Biochemist: What is the target, and where does the antibody sit?

Structural biologist: It is a reductase C-terminal domain-containing protein from a Gammaproteobacteria bacterium, possibly just one domain. The site spans largely hydrophobic strands, neighboring loops and a helix residue.

Biochemist: The target sequence is MPWFWSDQFDLKLVIVGVSHGYDTVILRGAPASRSFSACYLRGGELIAIDTVNAPKDQMAARKLIAAHVRPSPDKLADPAIPLKDTF

The starting antibody Fv, numbered sequentially along each chain, is VH: EVQLVESGGGLIQPGGSLRLSCSASEFTVSRYEMTWVRQAPGKGLEWVSIIYVYGLTLYADSVKGRFSISRDDSRNTLYLQMNSLRAEDTAVYYCARALRRTSGDGYHYDVVIWGQGTMVTVSS VL: QSALTQPPSASGSPGQSVTISCTGTRSDIGGFDLVSWYQQHPGKAPKLIISEVNKRPSGVPARFSGSKSGNRASLTVSGLQTEDEADYYCSSPTEDSPLNVFGTGTKVTVL

Backbone model:
Amino acid sequence: MPWFWSDQFDLKLVIVGVSHGYDTVILRGAPASRSFSACYLRGGELIAIDTVNAPKDQMAARKLIAAHVRPSPDKLADPAIPLKDTF
Amino acid sequence: EVQLVESGGGLIQPGGSLRLSCSASEFTVSRYEMTWVRQAPGKGLEWVSIIYVYGLTLYADSVKGRFSISRDDSRNTLYLQMNSLRAEDTAVYYCARALRRTSGDGYHYDVVIWGQGTMVTVSS
Amino acid sequence: QSALTQPPSASGSPGQSVTISCTGTRSDIGGFDLVSWYQQHPGKAPKLIISEVNKRPSGVPARFSGSKSGNRASLTVSGLQTEDEADYYCSSPTEDSPLNVFGTGTKVTVL
């Protein structure tokens, strides 16, 4: 399992999908919190997600990318809204 | 066409500091994972640091706490701040653009665009 | 955390084949199908020649090929030419570090 360094191996990074060709990145949470997701969009379609210590987003990511969903940017940016409810 | 040009290398005494710069042409640095790779004279390659599109930074254990990767989006420039330099840090430092690859649950970064390197020598 | 092990040198005559091994563990080579190979001529930056075990980026001659079995990856240079004289490095992700690991390097000499 790939991870980000800290003084310990406690950061869980999961990358889903291929971000190449993206035009927009929307964050769910803040990177400084060490718990967040980075959502890559291309033409409104969710094409990749990097999740950092974000198990709910991690569990949802593969299905949504495979379904070629087109989430609302405002909902996507709100980490209180589950990914499945953003499109 | 697409190019990376490093600068800021030189001779420095142990304990000193240097800042390396890397100017990019024909692409926007902040849109890619960017990395520094170094090579000690006559030795192999070593990953030093990576900065993600969203600003997260990672470092090799050998430089953690001493080196800092950053970028300036307005200048389209990547930096490596190197503090508390040691003789072991003597190397050619390459600025590079990474391309992510995935396989199953794993991921990897290929280095697809390299600068020509800048030499850092740490010696009395 | 060790570098991936490569033989220090290999040699062949023009037209022959040279194969370079890259040996790791289950934590790196054995755990992922993401081995890359880089070619470095003296005084130059490295160049990616193999990605994802056996894929050639555009512009890389077909005489370069890669394979993997278990904890060992291999680069084969067939039809060896004088311009193939260079250092070659493998690279892989690893469970032991956030950054990729490089191999120790192999100097290929064309006789």

Structural biologist: Every structure and outcome here is predicted, not measured. Each round mutates the parent, meaning the best design so far.

Biochemist: What happens with heavy Leu58 to Phe and heavy Gly104 to Leu?

Structural biologist: The variant is predicted to bind more weakly, so the parent stays. Phe58 in CDR-H2 gains packing against target Leu13, but Leu104 in CDR-H3 finds no steady partner. The pose shifts and heavy Asp105 loses its salt bridge to target Arg62, perhaps outweighing that gain.

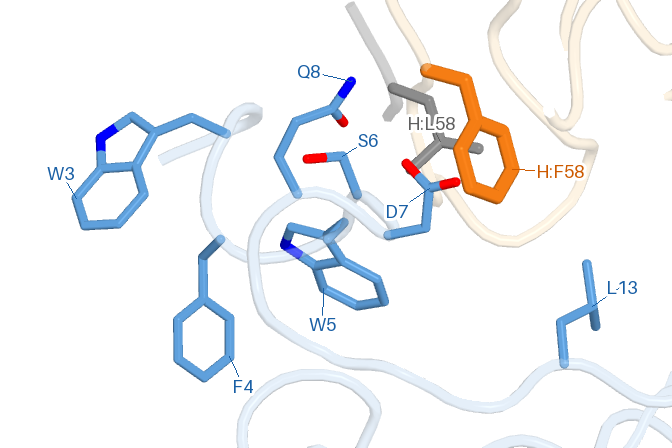
Heavy Leu58 to Phe near target Trp5 and Leu13, with the old side chain gray, the new orange and target residues blue. These views use one predicted model apiece and draw its polar contacts as dashes; some don't hold up in repeat predictions, and the text doesn't count them.

Biochemist: And heavy Leu56 to Phe with light Pro98 to Tyr?

Structural biologist: This pair is predicted to bind more tightly and becomes the parent. In CDR-H2, Leu56 only grazes target Phe36, whereas Phe56 nestles against target Leu11, Phe36 and Val52. In CDR-L3, Tyr98 trades proline's contact with target Trp5 for target Phe9, Leu11 and Leu13, and hydrogen-bonds to the Leu11 backbone. Both rings plausibly cover hydrophobic surface better, although heavy Arg31 and Tyr52 each give up a contact.

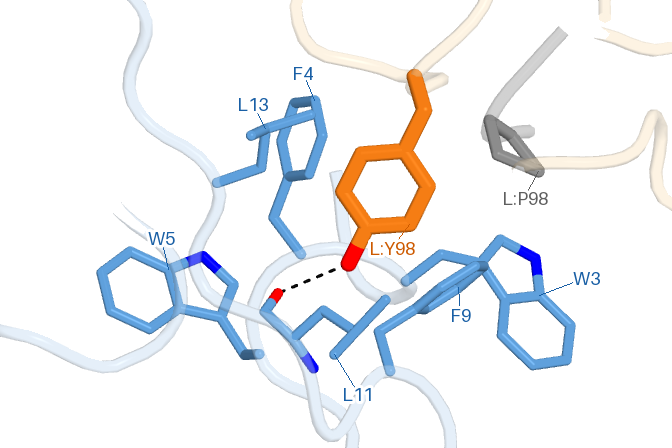
Light Pro98 to Tyr, with target Trp5, Phe9, Leu11 and Leu13.

Biochemist: What about heavy Arg31 to Asp and heavy Arg100 to His?

Structural biologist: That scores far below the parent, with no reliable placement. In the parent, Arg31 in CDR-H1 lies against target Tyr22 and hydrogen-bonds to the target Asp23 backbone. Arg100 in CDR-H3 rests on target Ile15 and pairs with target Asp50. Histidine, shorter and mostly neutral, probably cannot sustain that salt bridge, but either mutation could be responsible.

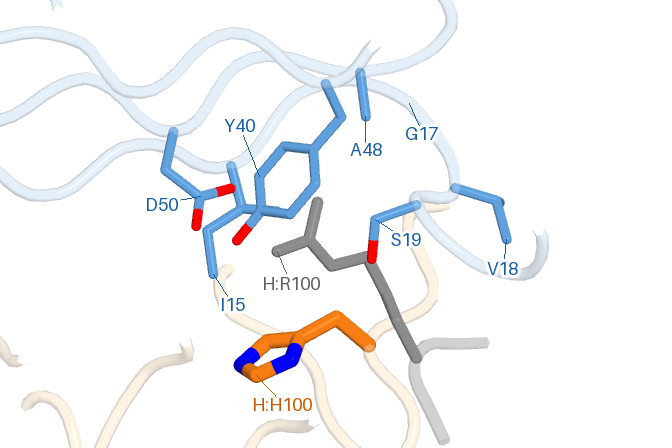
Heavy Arg100 to His, with target Ile15, Tyr40 and Asp50.

Biochemist: How do heavy Arg31 to Gln and heavy Tyr54 to Thr fare?

Structural biologist: They are computed to be strongly unfavorable, and the pose becomes uncertain. Tyr54 in CDR-H2 normally fits against target Leu27, Phe36, Ala38 and Tyr40 while hydrogen-bonding to target Asp50. Threonine keeps a hydroxyl but presumably lacks the reach, and glutamine may also disturb the Arg31 contacts.

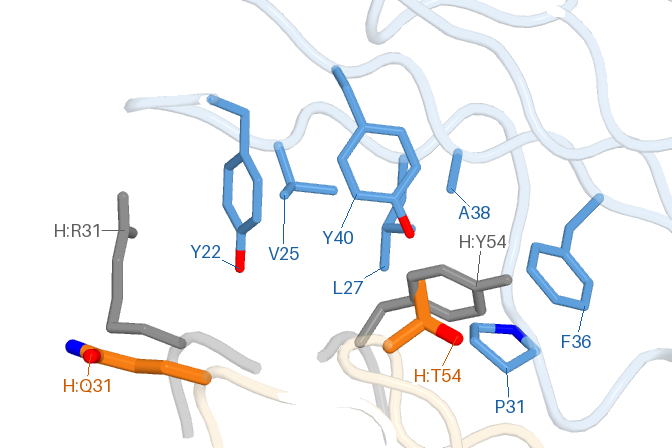
Heavy Tyr54 to Thr and Arg31 to Gln, with target Tyr22, Leu27, Phe36 and Tyr40.

Biochemist: And heavy Tyr54 to Ala with heavy Tyr109 to Phe?

Structural biologist: The modelled interaction gets much weaker. Alanine merely skims the surface that tyrosine covers and loses the hydrogen bond to target Asp50. Position 109 in CDR-H3 gives up only a faint contact with target Ile15, so the missing ring at 54 is the likelier cause.

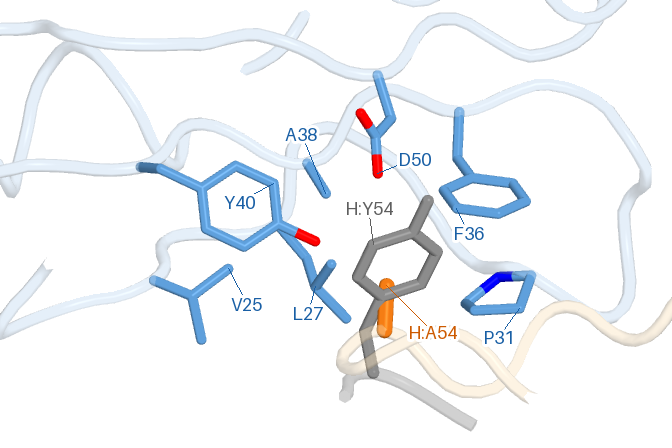
Heavy Tyr54 to Ala, with target Leu27, Phe36, Tyr40 and Asp50.

Biochemist: What comes of heavy Asp105 to Lys and light Ser27 to Asp?

Structural biologist: That variant is expected to be a weaker binder. In this parent, Asp105 in CDR-H3 just reaches target Arg62, and lysine loses that contact, possibly through charge repulsion. Heavy Leu99 also leaves target His20, though heavy Tyr54 gains target Val25. Light position 27 has no steady contact either way.

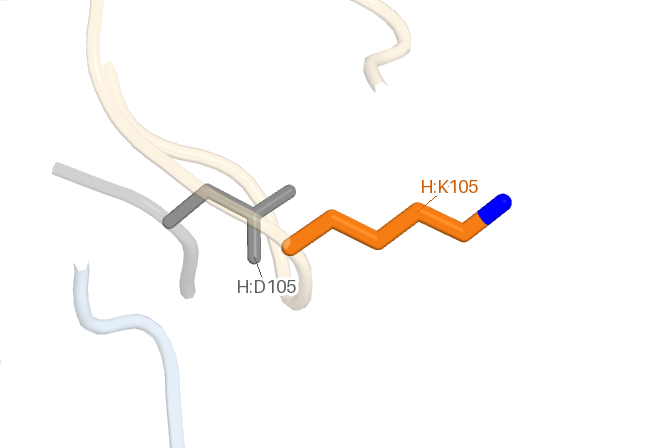
Heavy Asp105 to Lys, with the old binder laid onto the new pose and no target residue close enough to draw.

Biochemist: Heavy Glu33 to Thr and heavy Tyr107 to Thr?

Structural biologist: Together they score below the parent. Thr33 in CDR-H1 loses marginal contacts with target Ser19 and Tyr40, while Thr107 in CDR-H3 sits more firmly on target Ile15 than tyrosine does. Heavy Arg31 and Arg100 gain hydrogen bonds, and heavy Leu99 leaves target His20. These mixed changes don't readily explain the decline.

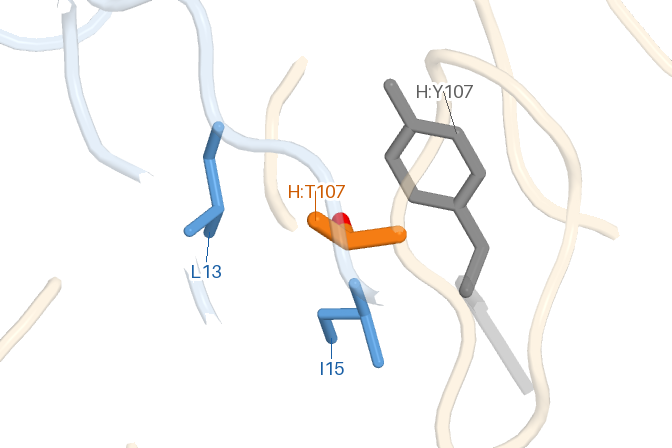
Heavy Tyr107 to Thr, with target Leu13 and Ile15.

Biochemist: What about heavy Tyr54 to Leu and heavy Asp105 to Glu?

Structural biologist: This is predicted to bind far more weakly, and no trustworthy pose emerges. Glutamate preserves the charge at a peripheral contact, so suspicion falls on Leu54. It is hydrophobic, but offers neither a flat ring nor a hydroxyl for target Asp50.

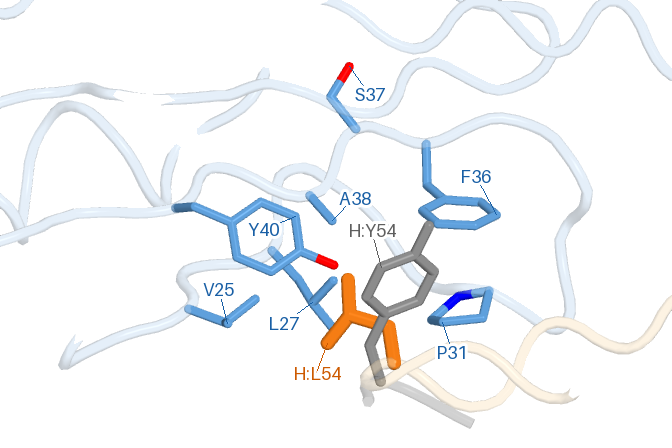
Heavy Tyr54 to Leu, laid onto the earlier design's pose near target Leu27, Phe36 and Tyr40.

Biochemist: And heavy Tyr54 to Gly with light Ser97 to Gly?

Structural biologist: The pair is computed to be very unfavorable, leaving the binding geometry unresolved. Ser97 in CDR-L3 only brushes target Phe4 in the parent. Removing the whole Tyr54 side chain probably matters more, though glycines may also loosen both loops.

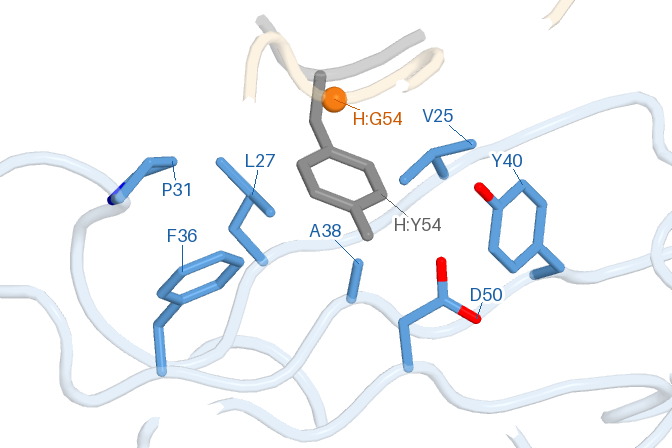
Heavy Tyr54 to Gly, laid onto the earlier design's pose near target Phe36, Tyr40 and Asp50.

Biochemist: How about heavy Tyr52 to Leu and heavy Thr102 to Asp?

Structural biologist: They score far below the parent. In CDR-H3, Asp102 turns a glancing contact with target Gly17 into packing and forms a salt bridge with target Arg62. However, Leu52 in CDR-H2 loses tyrosine's packing against target Ile15. The added charge pair may be too little to offset losing that ring.

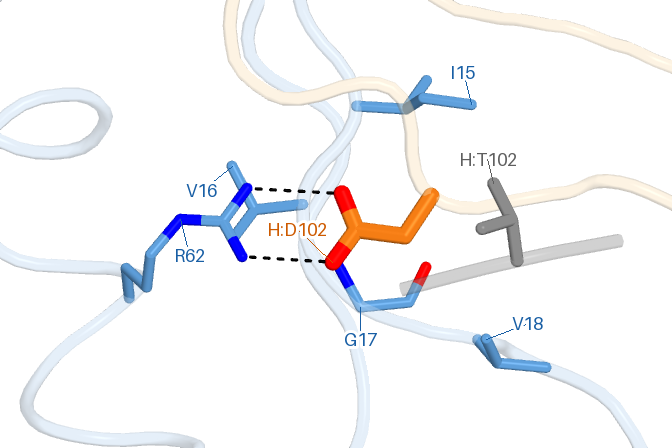
Heavy Thr102 to Asp, with target Gly17, Val18 and Arg62.

Biochemist: What do heavy Arg31 to Glu and heavy Leu58 to Pro do?

Structural biologist: The modelled interaction becomes far weaker. Glu31 keeps the backbone hydrogen bond to target Tyr22 but loses the packing there and the bond to target Asp23. Pro58 loses a faint contact with target Leu13 and may distort CDR-H2. The antibody shifts, separating heavy Phe56 from target Phe36 and heavy Leu99 from target His20.

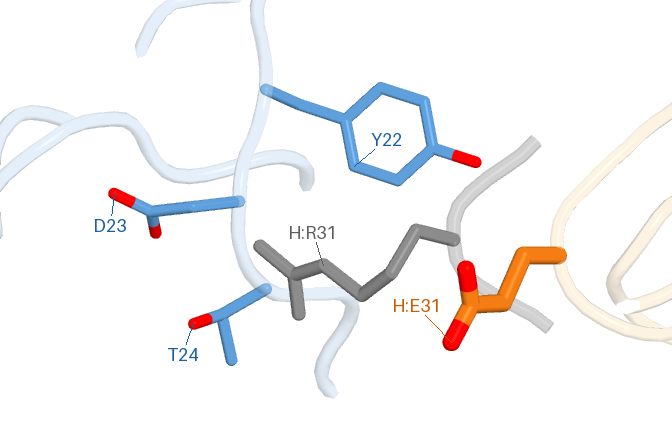
Heavy Arg31 to Glu, with target Tyr22, Asp23 and Thr24.

Biochemist: And heavy Tyr52 to Phe with light Tyr98 to Ser?

Structural biologist: This scores above the parent from round two and replaces it. Phe52 keeps a ring, moving from target Ile15 to Leu13, while Ser98 surrenders tyrosine's packing and hydrogen bond. In the shifted pose, heavy Arg100 bonds to target Ser19 and heavy Tyr107 meets target Leu13, but some contacts with target Tyr22 and Tyr40 disappear. The contacts don't establish which mutation helps.

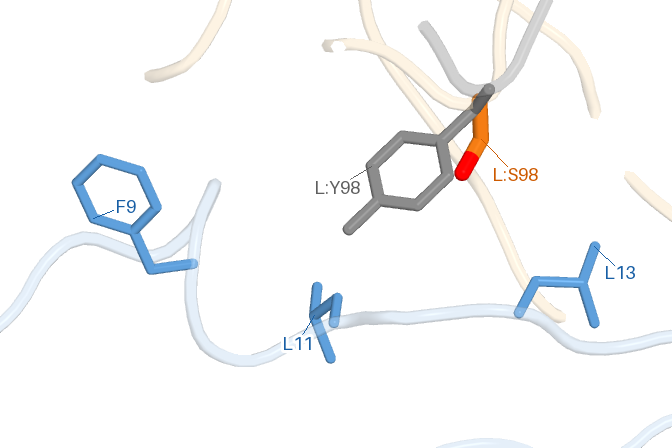
Light Tyr98 to Ser, with target Phe9, Leu11 and Leu13.

Biochemist: What follows from heavy Arg100 to Phe and heavy Tyr109 to His?

Structural biologist: The result is expected to be a much weaker binder. Phe100 still lies against target Ile15, but loses the hydrogen bond to target Ser19 and the salt bridge to target Asp50. His109 loses marginal contacts, and the pose shifts. Although contacts return elsewhere, packing alone seems a poor substitute for arginine's charged tip.

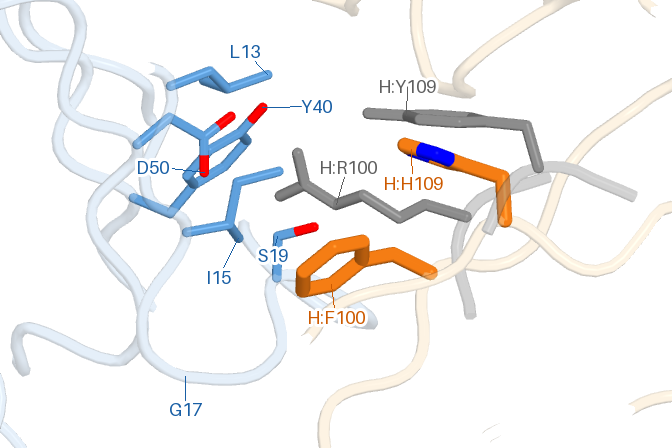
Heavy Arg100 to Phe and Tyr109 to His, with target Leu13, Ile15, Ser19 and Asp50.

Biochemist: What about heavy Glu33 to Phe and light Ser98 to Tyr?

Structural biologist: The combination is computed to be favorable, and both mutations carry forward. Tyr98 again covers target Leu11 and Leu13 and bonds to the Leu11 backbone. Phe33 lightly meets target Ser19 and Tyr40, where glutamate has no steady contact. Heavy Arg31 and Val53 engage target Tyr22, while heavy Tyr107 leaves target Leu13. Removing an acid near target Asp50 might help, but Thr33 does that too in a pair that scores lower.

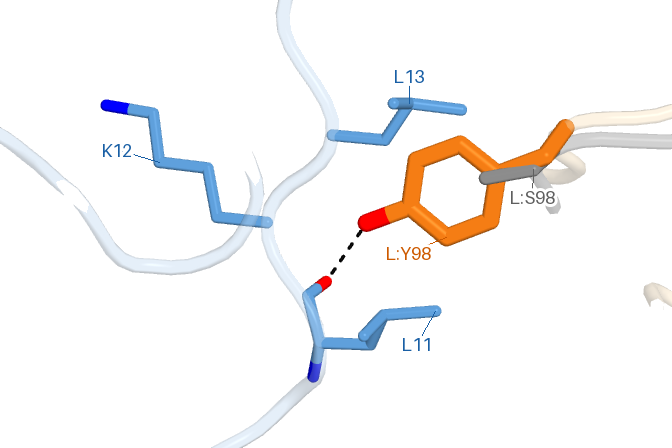
Light Ser98 to Tyr, with target Leu11, Lys12 and Leu13.

Biochemist: Heavy Phe33 to Trp and heavy Tyr54 to Leu?

Structural biologist: That is predicted to bind much more weakly, without a dependable pose. The parent's Tyr54 spans target Val25, Leu27, Pro31, Phe36 and Ala38 and bonds to target Asp50. Leucine probably cannot reproduce that fit, and the bulkier Trp33 may add crowding.

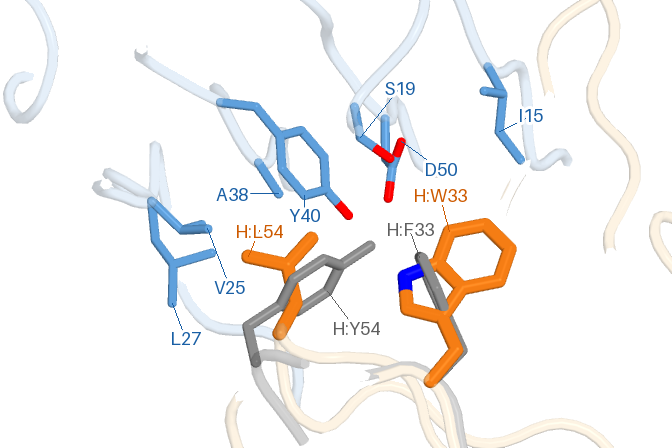
Heavy Tyr54 to Leu and Phe33 to Trp, laid onto the earlier design's pose near target Ser19, Leu27, Tyr40 and Asp50.

Biochemist: How do heavy Ser30 to Leu and light Tyr98 to Arg compare?

Structural biologist: The modelled interaction gets weaker. Arg98 only grazes target Leu11, losing the ring's packing and hydrogen bond, and Leu30 in CDR-H1 loses a slight contact with target Tyr22. Since serine at light 98 appears in an improved design, the trouble may be placing a charge beside the target's leucines.

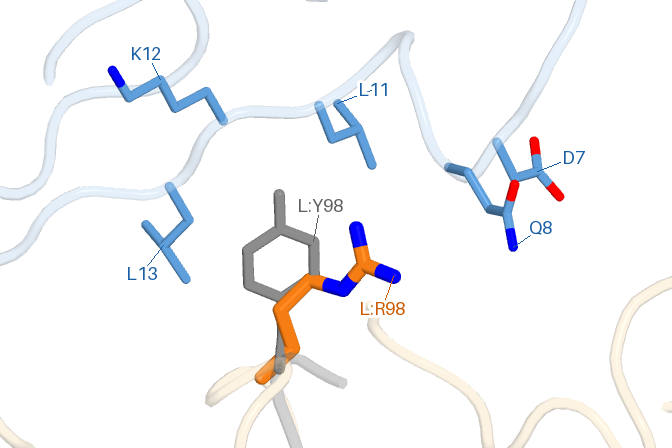
Light Tyr98 to Arg, with target Leu11, Lys12 and Leu13.

Biochemist: And heavy Gly104 to Leu with heavy Tyr107 to Pro?

Structural biologist: These are computed to be unfavorable. Pro107 retains packing against target Ile15, and Leu104 adds only glancing contacts with target Ile15 and Gly17, so the contacts explain little. Replacing glycine and introducing proline could restrict the shape of CDR-H3.

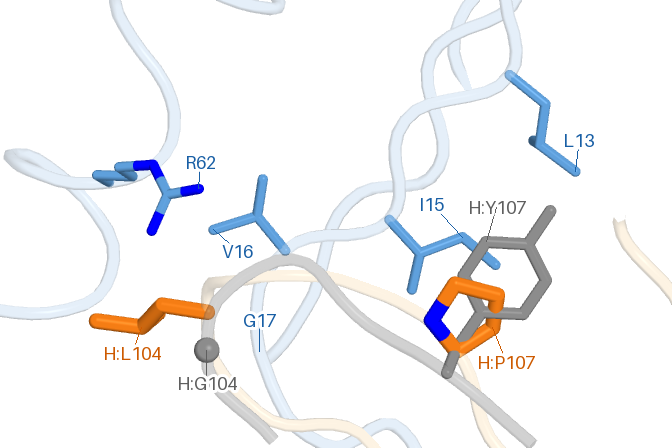
Heavy Tyr107 to Pro and Gly104 to Leu, with target Ile15, Gly17 and Arg62.

Biochemist: What about heavy Phe56 to Leu and heavy Arg100 to Glu?

Structural biologist: That scores far below the parent. The pose shifts, with Leu56 meeting target Trp5 and Leu13 instead of Leu11, Phe36 and Val52. Glu100 still contacts target Ile15 and bonds to target Ser19, but puts a negative charge beside target Asp50. Exchanging a salt bridge for repulsion probably contributes heavily.

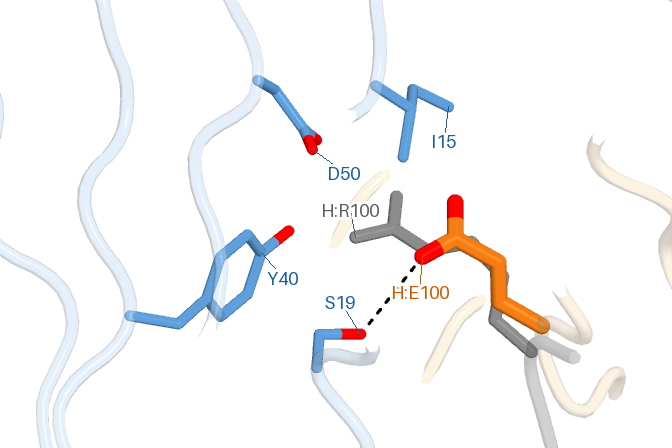
Heavy Arg100 to Glu, with target Ile15, Ser19, Tyr40 and Asp50.

Biochemist: Which design comes out best overall?

Structural biologist: The one from round fourteen, carrying heavy Glu33 to Phe, Tyr52 to Phe and Leu56 to Phe, plus light Pro98 to Tyr. It is predicted to bind far more tightly than the start, with a confidently modelled interface.

Its sequence is VH: EVQLVESGGGLIQPGGSLRLSCSASEFTVSRYFMTWVRQAPGKGLEWVSIIFVYGFTLYADSVKGRFSISRDDSRNTLYLQMNSLRAEDTAVYYCARALRRTSGDGYHYDVVIWGQGTMVTVSS VL: QSALTQPPSASGSPGQSVTISCTGTRSDIGGFDLVSWYQQHPGKAPKLIISEVNKRPSGVPARFSGSKSGNRASLTVSGLQTEDEADYYCSSPTEDSYLNVFGTGTKVTVL

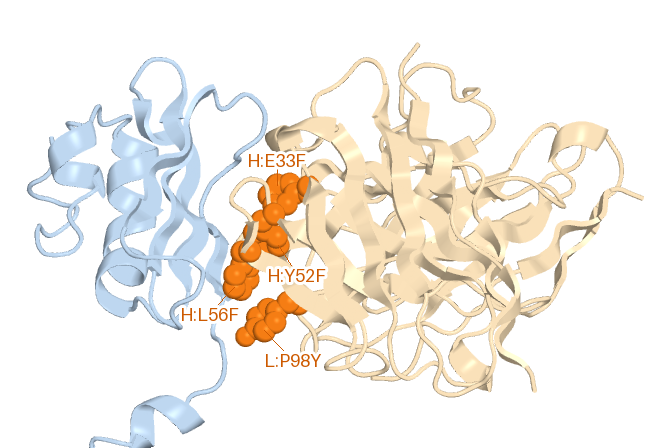
The whole final complex, with the target pale blue, the binder pale orange and side chains that differ from the start as orange spheres.

Biochemist: So what does this target want from a binder?

Structural biologist: The predictions favor aromatic rings over its hydrophobic strands and polar partners for target Asp50. Heavy Tyr54 supplies both ring and hydroxyl, while heavy Arg100 supplies a long, positive side chain. Every variant replacing either scores far lower, though each carries a second mutation.

Around them, the favored design places heavy Phe56 against target Leu11, Phe36 and Val52, heavy Phe52 against target Leu13, and heavy Tyr107 against target Ile15. Light Tyr98 adds packing and a hydrogen bond, though it seems less essential, and heavy Phe33 touches only lightly. At the edges, heavy Arg31 suits target Tyr22 and Asp23, and acidic heavy Asp105 suits target Arg62.

The predictions argue against small or aliphatic replacements for the CDR-H2 rings, acids at heavy 31 or 100, positive charges at heavy 105 or light 98, leucine at heavy 104, and proline at heavy 58 or 107. An extra peripheral contact seems a poor trade for disturbing the central ones.